# Shaping a nanobody against ribosomal protein uS17c

The target is uS17c, a protein of the small ribosomal subunit, and the binder is a nanobody of 119 residues.

Target sequence: MRQNFVGMVVSNAMEKTVKVKVIRQKLHPIVLKTMKTHKNYLAHDENQLCALGDVVRIEACRPLSKHKKFSVAEIVQSKKV

Starting nanobody: QVQLQESGGGLVQAGGSLRLSCAASGSISSFDLEGWYRQAPGKLRELVAAIFSNGGTEYADSVKGRFTISRDNAKNTVYLQMNSLKAEDTAVYYCNALLASGNRLDAYWGQGTQVTVSS

Folding the sequences together gives this model.
Amino acid sequence: MRQNFVGMVVSNAMEKTVKVKVIRQKLHPIVLKTMKTHKNYLAHDENQLCALGDVVRIEACRPLSKHKKFSVAEIVQSKKV
Amino acid sequence: QVQLQESGGGLVQAGGSLRLSCAASGSISSFDLEGWYRQAPGKLRELVAAIFSNGGTEYADSVKGRFTISRDNAKNTVYLQMNSLKAEDTAVYYCNALLASGNRLDAYWGQGTQVTVSS
């Protein structure tokens, strides 16, 4: 199972890349507790569908660049009308 | 069942201040993310401010330095202090709260409160 997080898009100014601040991080399988962490991750948004404040699920993928090892898998809560 | 109730909206002169409140009721002890969004006529809803469970905050660039989000955990209430209000801040303001439980994400929205800034 690939590592994934749910978080809020806090920047979409970069080309095909969003910065996501995590709401909750799933822990390693051998840890009994979910730890709340609010780290920022860069995630690939190929079609540039994410807006600031969207809640998204991101998941680990093959590194797309030096600092981008996640991609947007799902927009869970969108601000689009 | 969680309900969010906004209050504090109204008519205010440019340069003035308002404080919005969002009180949560129901069987929920805490949220992972709470925030304020706004929607002006003919525009998409946009993020205004968010507060994370660790107290960290995020703001839209258009409100930085003028608006402050805060939370009173004892009252289960989130506030948006709005200073130096401008005509472009006129909108319906919505409170939003997210609860991540296991693999579920539950989202709650208030009904909205109108803020009108006159010159």

The site lies mostly on the target's strands, where the hydrophobic M8, V10, I23 and V55 sit among polar residues such as K21, K36 and H38. Nanobody positions are numbered straight along the chain, without an antibody numbering scheme. Every structure and binding effect here is computed, and none is measured. Each design adds substitutions to the best design so far, called the reference, and is compared with it.

1. What does L33V do in CDR1? The binder's L33 rests against the target's M8 and I23. The substitution is predicted to boost binding, and this design becomes the reference. V33 only grazes those residues, while the binder's L105 gains contact with target G7 and a salt bridge and hydrogen bond disappear elsewhere. A shorter side chain may let the loops settle differently, but the contacts don't explain the gain.

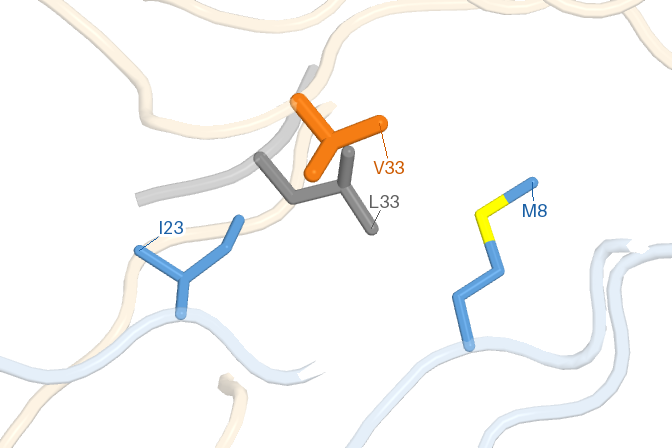
L33V beside target M8 and I23, with the old side chain in gray, the new one in orange and target residues in blue. Each close-up shows one of several predicted models, with close polar atoms joined by dashes; some don't hold up in repeat predictions, and the text doesn't count them.

2. How does F52G/L98R/N103Y fare? In CDR2, F52 lies across the target's M8, V10, K21 and H38, while in CDR3, L98 touches target V55 and N103 hydrogen-bonds to target N4. Computed binding goes down sharply, and the design cannot be placed reliably on the target. Removing a ring and putting a charge against valine could both be costly, though their effects can't be separated.

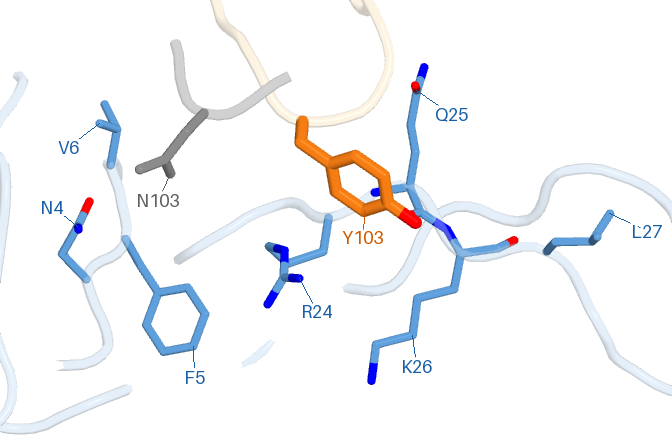
N103Y laid onto the earlier design's pose, near target N4, V6 and Q25.

3. What about F52Q/L105T/D106K? Alongside F52, this changes CDR3's L105, which covers target V6, G7 and V55, and D106, which has no lasting partner. The calculation strongly disfavors the combination and gives no dependable binding geometry. Two hydrophobic side chains turn polar while a charge reverses, and any of these changes could contribute.

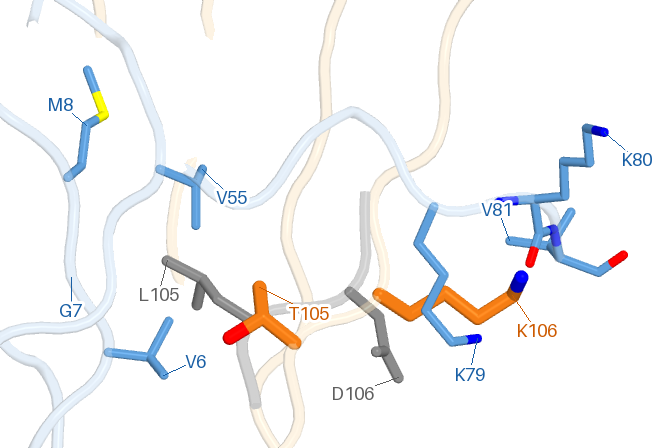
L105T and D106K laid onto the earlier design's pose, with target V6, G7, V55 and K79.

4. Does D106T matter? The binder's D106 makes no persistent contact with the target. Computed binding stays about level, so the reference stands. T106 finds no partner either, and although F52 loses touch with target H38, the negative charge at 106 appears dispensable.

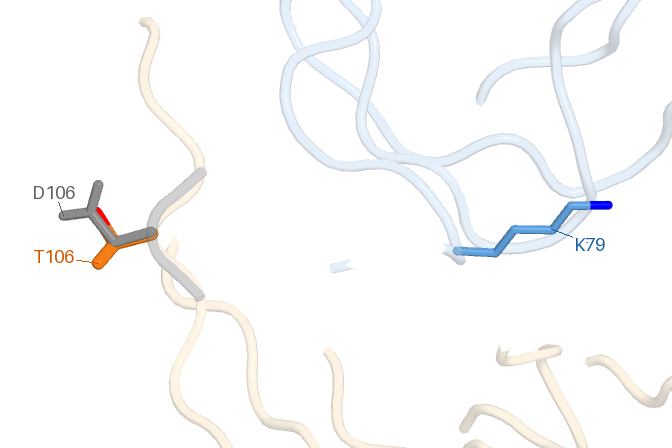
D106T with the target's K79.

5. What happens with F52R alone? The binder's phenylalanine spans target M8, V10, K21 and H38. Arginine is predicted to diminish binding greatly, and where the nanobody sits becomes uncertain. This time a single position is responsible. A flexible, positive side chain probably suits neither the hydrophobic surface nor the neighboring target K21.

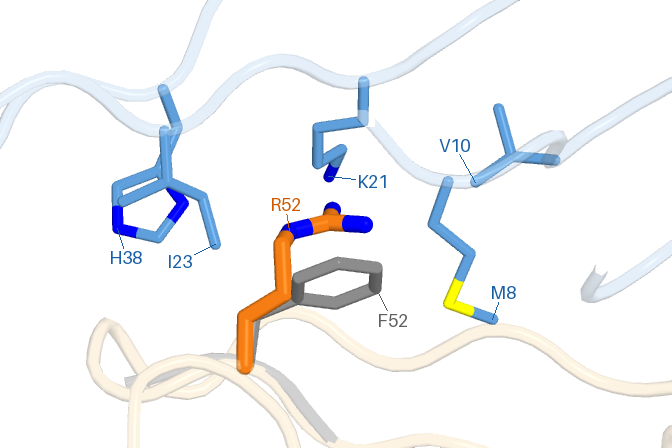
F52R laid onto the earlier design's pose, among target M8, V10, K21, I23 and H38.

6. How is L105E received in CDR3? The leucine lies against target V6, G7 and V55. The calculation has no real preference, and the reference is kept. E105 touches target V76 and comes near the like-charged E74, while the binder's V33, A100 and S101 gain contacts and L47 loses one. These adjustments may offset the loss of leucine's packing.

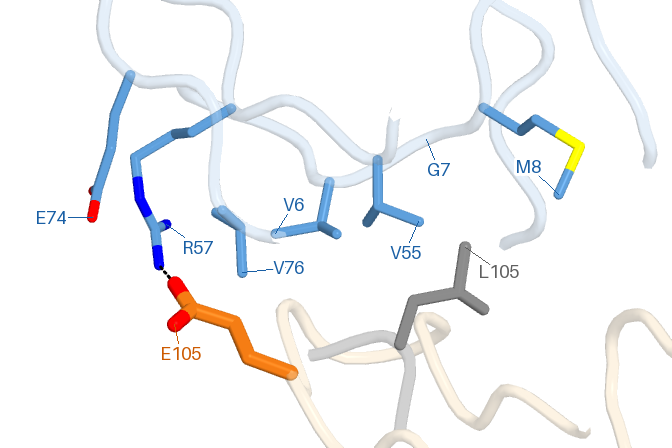
L105E with target V6, G7, V55, E74 and V76.

7. Where does D32N/S53R/Y108V lead? CDR1's D32 touches target I23 and forms a salt bridge with K36, CDR2's S53 hydrogen-bonds to target H38, and CDR3's Y108 has no regular partner. Computed binding falls steeply, with no trustworthy placement of the binder. Removing an acid and adding arginine near the target's K36 is a plausible cause, but none of these substitutions is tested alone.

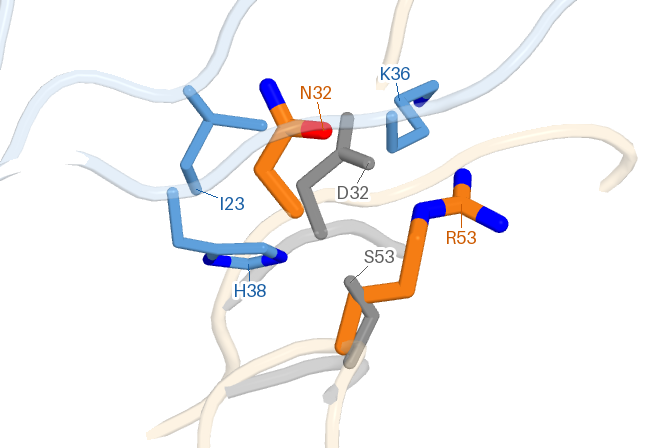
D32N and S53R laid onto the earlier design's pose, near target I23, K36 and H38.

8. What is the effect of F52H? Again the outgoing ring touches target M8, V10, K21 and H38. Predicted binding is essentially unchanged, and phenylalanine stays. H52 keeps a firm contact only with K21, so the contacts alone would suggest a loss. Its flat aromatic shape may preserve what matters here.

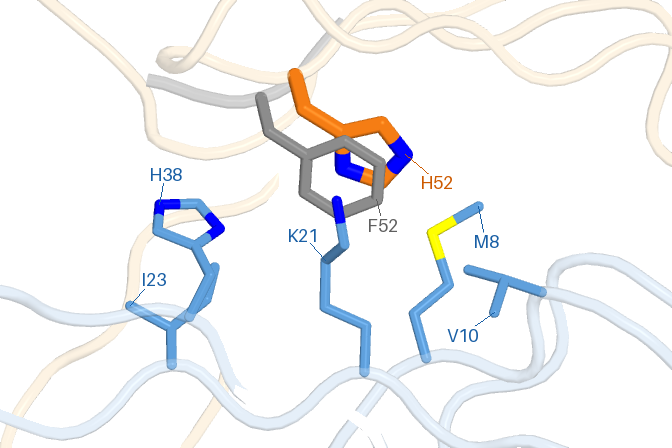
F52H among target M8, V10, K21, I23 and H38.

9. And F52L? This puts a branched hydrophobic side chain where the ring meets target M8, V10, K21 and H38. It is disfavored by the calculation. The binder's L52 holds K21 and H38 but no longer reaches M8 or V10, and S53 loses its hydrogen bond to H38. Since histidine is tolerated and leucine costs something, ring shape seems more important than hydrophobicity alone.

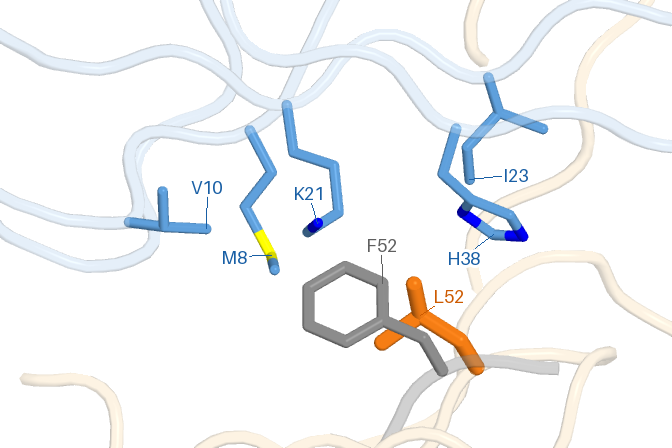
F52L with target M8, V10, K21, I23 and H38.

10. What comes of A50F/A100T/N103Q? CDR2's A50 brushes target M8, CDR3's A100 lightly touches I23, Q25 and K36, and N103 hydrogen-bonds to N4. Together they are predicted to diminish binding. F50 meets target M8 and L52, T100 makes only glancing contacts, and Q103 bonds to the backbone of N4. The nanobody also shifts, and its framework Y37 loses both packing and a backbone hydrogen bond at target G53. That displacement may outweigh the new contacts, though its source is not isolated.

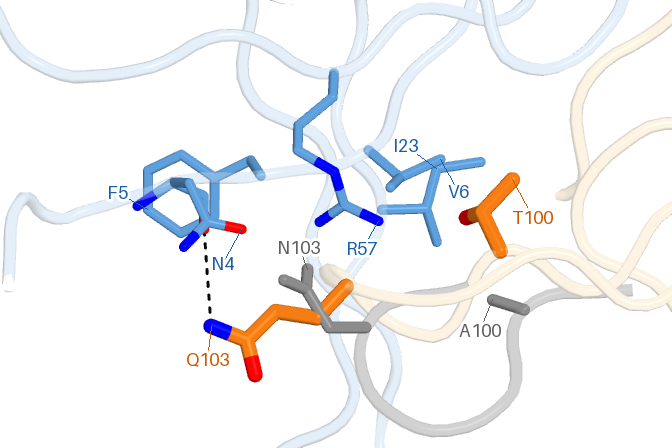
N103Q and A100T near target N4, V6, I23 and R57.

11. What does A100L do by itself? The small CDR3 alanine only skims target I23, Q25 and K36. Computed binding goes up, and L100 joins V33 in the new reference. Leucine sits against target I23, R24 and Q25, probably filling space that alanine leaves open. Elsewhere, the binder's E58 regains a salt bridge to target K21, and N103 trades its hydrogen bond with N4 for a backbone one with R57.

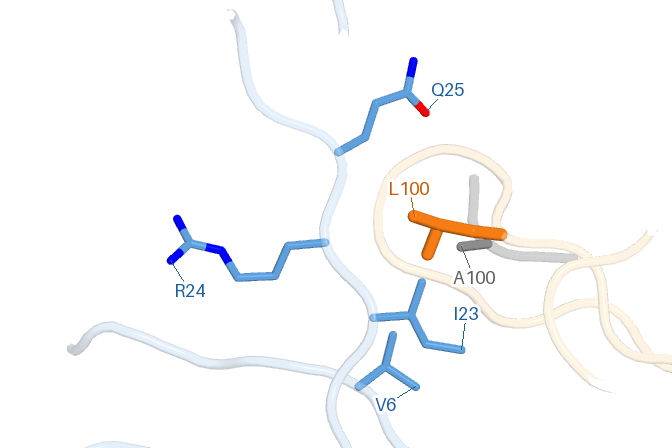
A100L beside target V6, I23, R24 and Q25.

12. How does CDR2 respond to F52W/S53E/E58I? In this reference F52 touches target K21, I23 and H38, S53 hydrogen-bonds to H38, and E58 contacts V10 while pairing with K21. The trio is favored by the calculation, and all three carry forward. W52 spreads across M8, V10, K21, I23 and H38, E53 both bonds to and leans against H38, and I58 keeps V10 without the salt bridge. The broader ring fits the earlier results at position 52, but the credit belongs to the set.

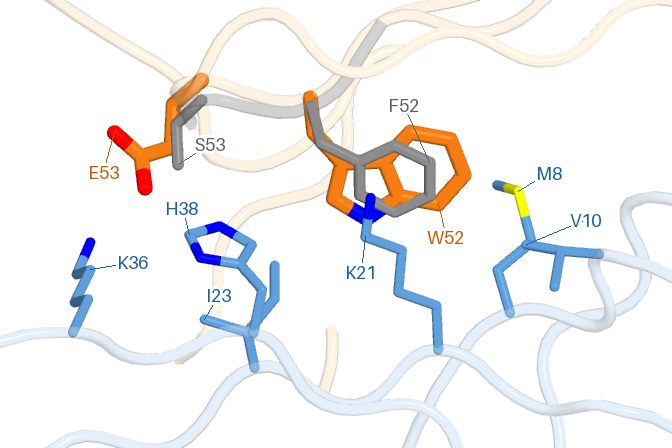
F52W and S53E with target M8, V10, K21, I23, K36 and H38.

13. Does Y59I make a difference? This CDR2 tyrosine just brushes the target's L52. Computed binding hardly moves, and the substitution is not kept. I59 has no consistent target contact, which suggests that this position is peripheral.

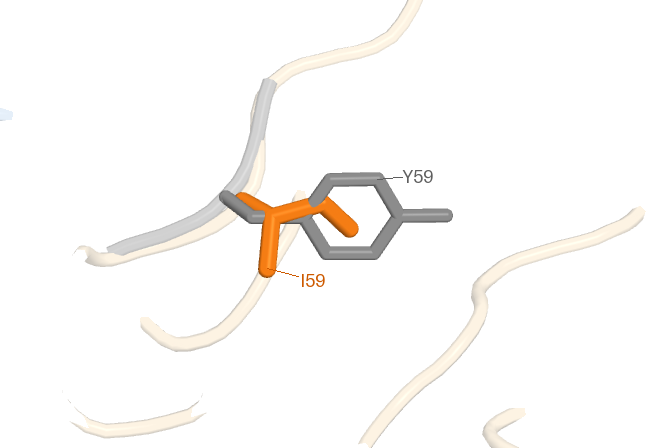
Y59I, with no target residue close enough to be drawn.

14. What follows from W52L/G56D/N103D? The binder's W52 covers target M8, V10, K21, I23 and H38, G56 grazes K21, and N103 hydrogen-bonds to N4 and, through a backbone bond, R57. The calculation disfavors this design. D56 forms a salt bridge with K21, but leucine at 52 retains only K21, and D103 loses the hydrogen bonds. The new charge pair apparently cannot cover these losses, echoing the earlier result with leucine.

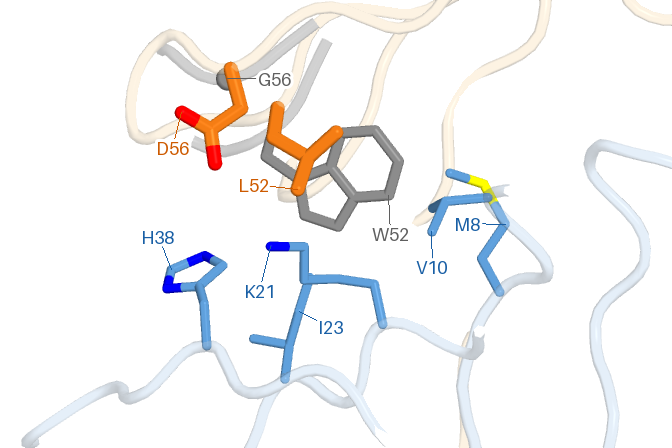
W52L and G56D near target M8, V10, K21, I23 and H38.

15. How does V33L/E53S/N54G compare? Two starting residues return, and CDR2's N54 loses its side chain. Beforehand, V33 lightly touches target M8 and I23, E53 bonds to H38, and both E53 and N54 rest against it. Predicted binding drops by a large margin. L33 contacts M8, but S53 and G54 scarcely reach H38, and the binder's L98, L100 and L105 each lose a contact. A looser hold on H38 and the return of leucine at 33 could both contribute.

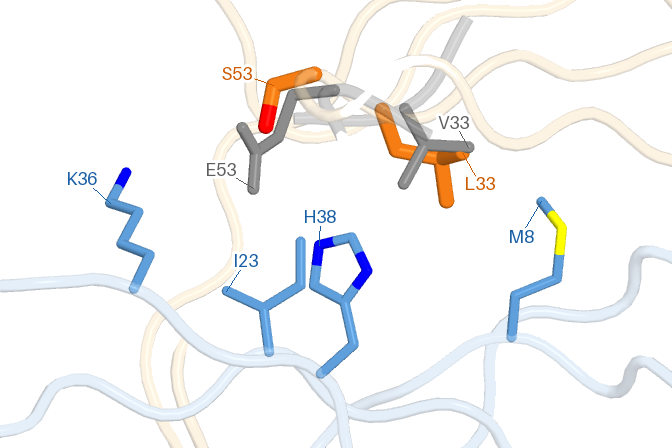
E53S and V33L with target M8, I23, K36 and H38.

16. What does L105Y bring? The CDR3 leucine contacts target V6, G7 and V55. The calculation rates the two designs about equally, so leucine remains. Y105 touches V55, V76 and Q77 and hydrogen-bonds to Q77, while the binder's L98 loses V55 and L100 loses I23 and R24. As with glutamate here, gains and losses seem to cancel.

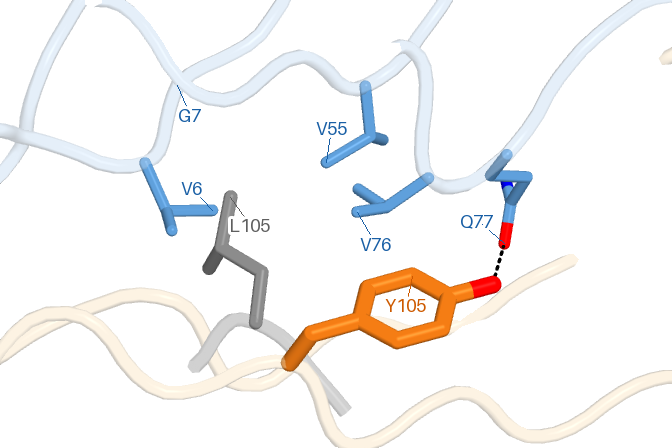
L105Y among target V6, G7, V55, V76 and Q77.

The best design overall is design 12, carrying L33V/F52W/S53E/E58I/A100L. It is strongly favored over the start by the calculation, with moderate confidence in the modelled interface.

Final nanobody: QVQLQESGGGLVQAGGSLRLSCAASGSISSFDVEGWYRQAPGKLRELVAAIWENGGTIYADSVKGRFTISRDNAKNTVYLQMNSLKAEDTAVYYCNALLLSGNRLDAYWGQGTQVTVSS

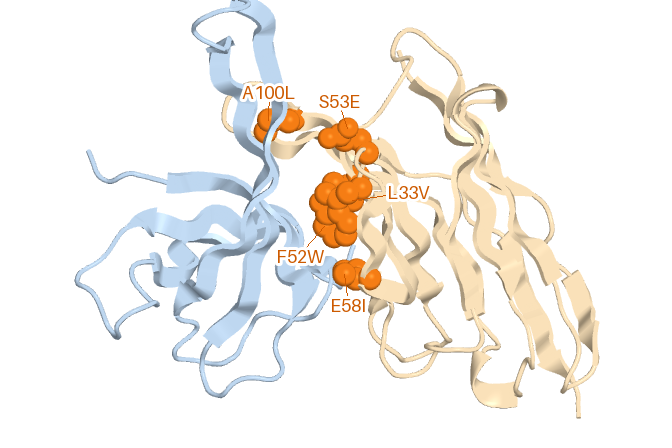
The final complex, with the target pale blue, the binder pale orange and side chains that differ from the start shown as orange spheres.

For this target, the predictions favor an aromatic ring at binder position 52, over the target's M8, V10, K21, I23 and H38. The best design uses tryptophan, together with E53 and N54 against H38 and I58 against V10. They also favor leucine over alanine at 100, reaching target I23, R24 and Q25, and valine over leucine at 33.

Supporting contacts run from the binder's D32 to target K36, L98 to V55, N103 to N4 and R57, and framework Y37 to G53. These acidic, hydrophobic and hydrogen-bonding side chains look worth keeping, although none is tested alone. Positions 59, 105 and 106 tolerate the single substitutions tried, without predicted gain. The predictions argue against arginine or leucine at 52 and, less directly, against combinations that add positive charge near target K36, strip the contacts around H38 or pull the framework away from G53.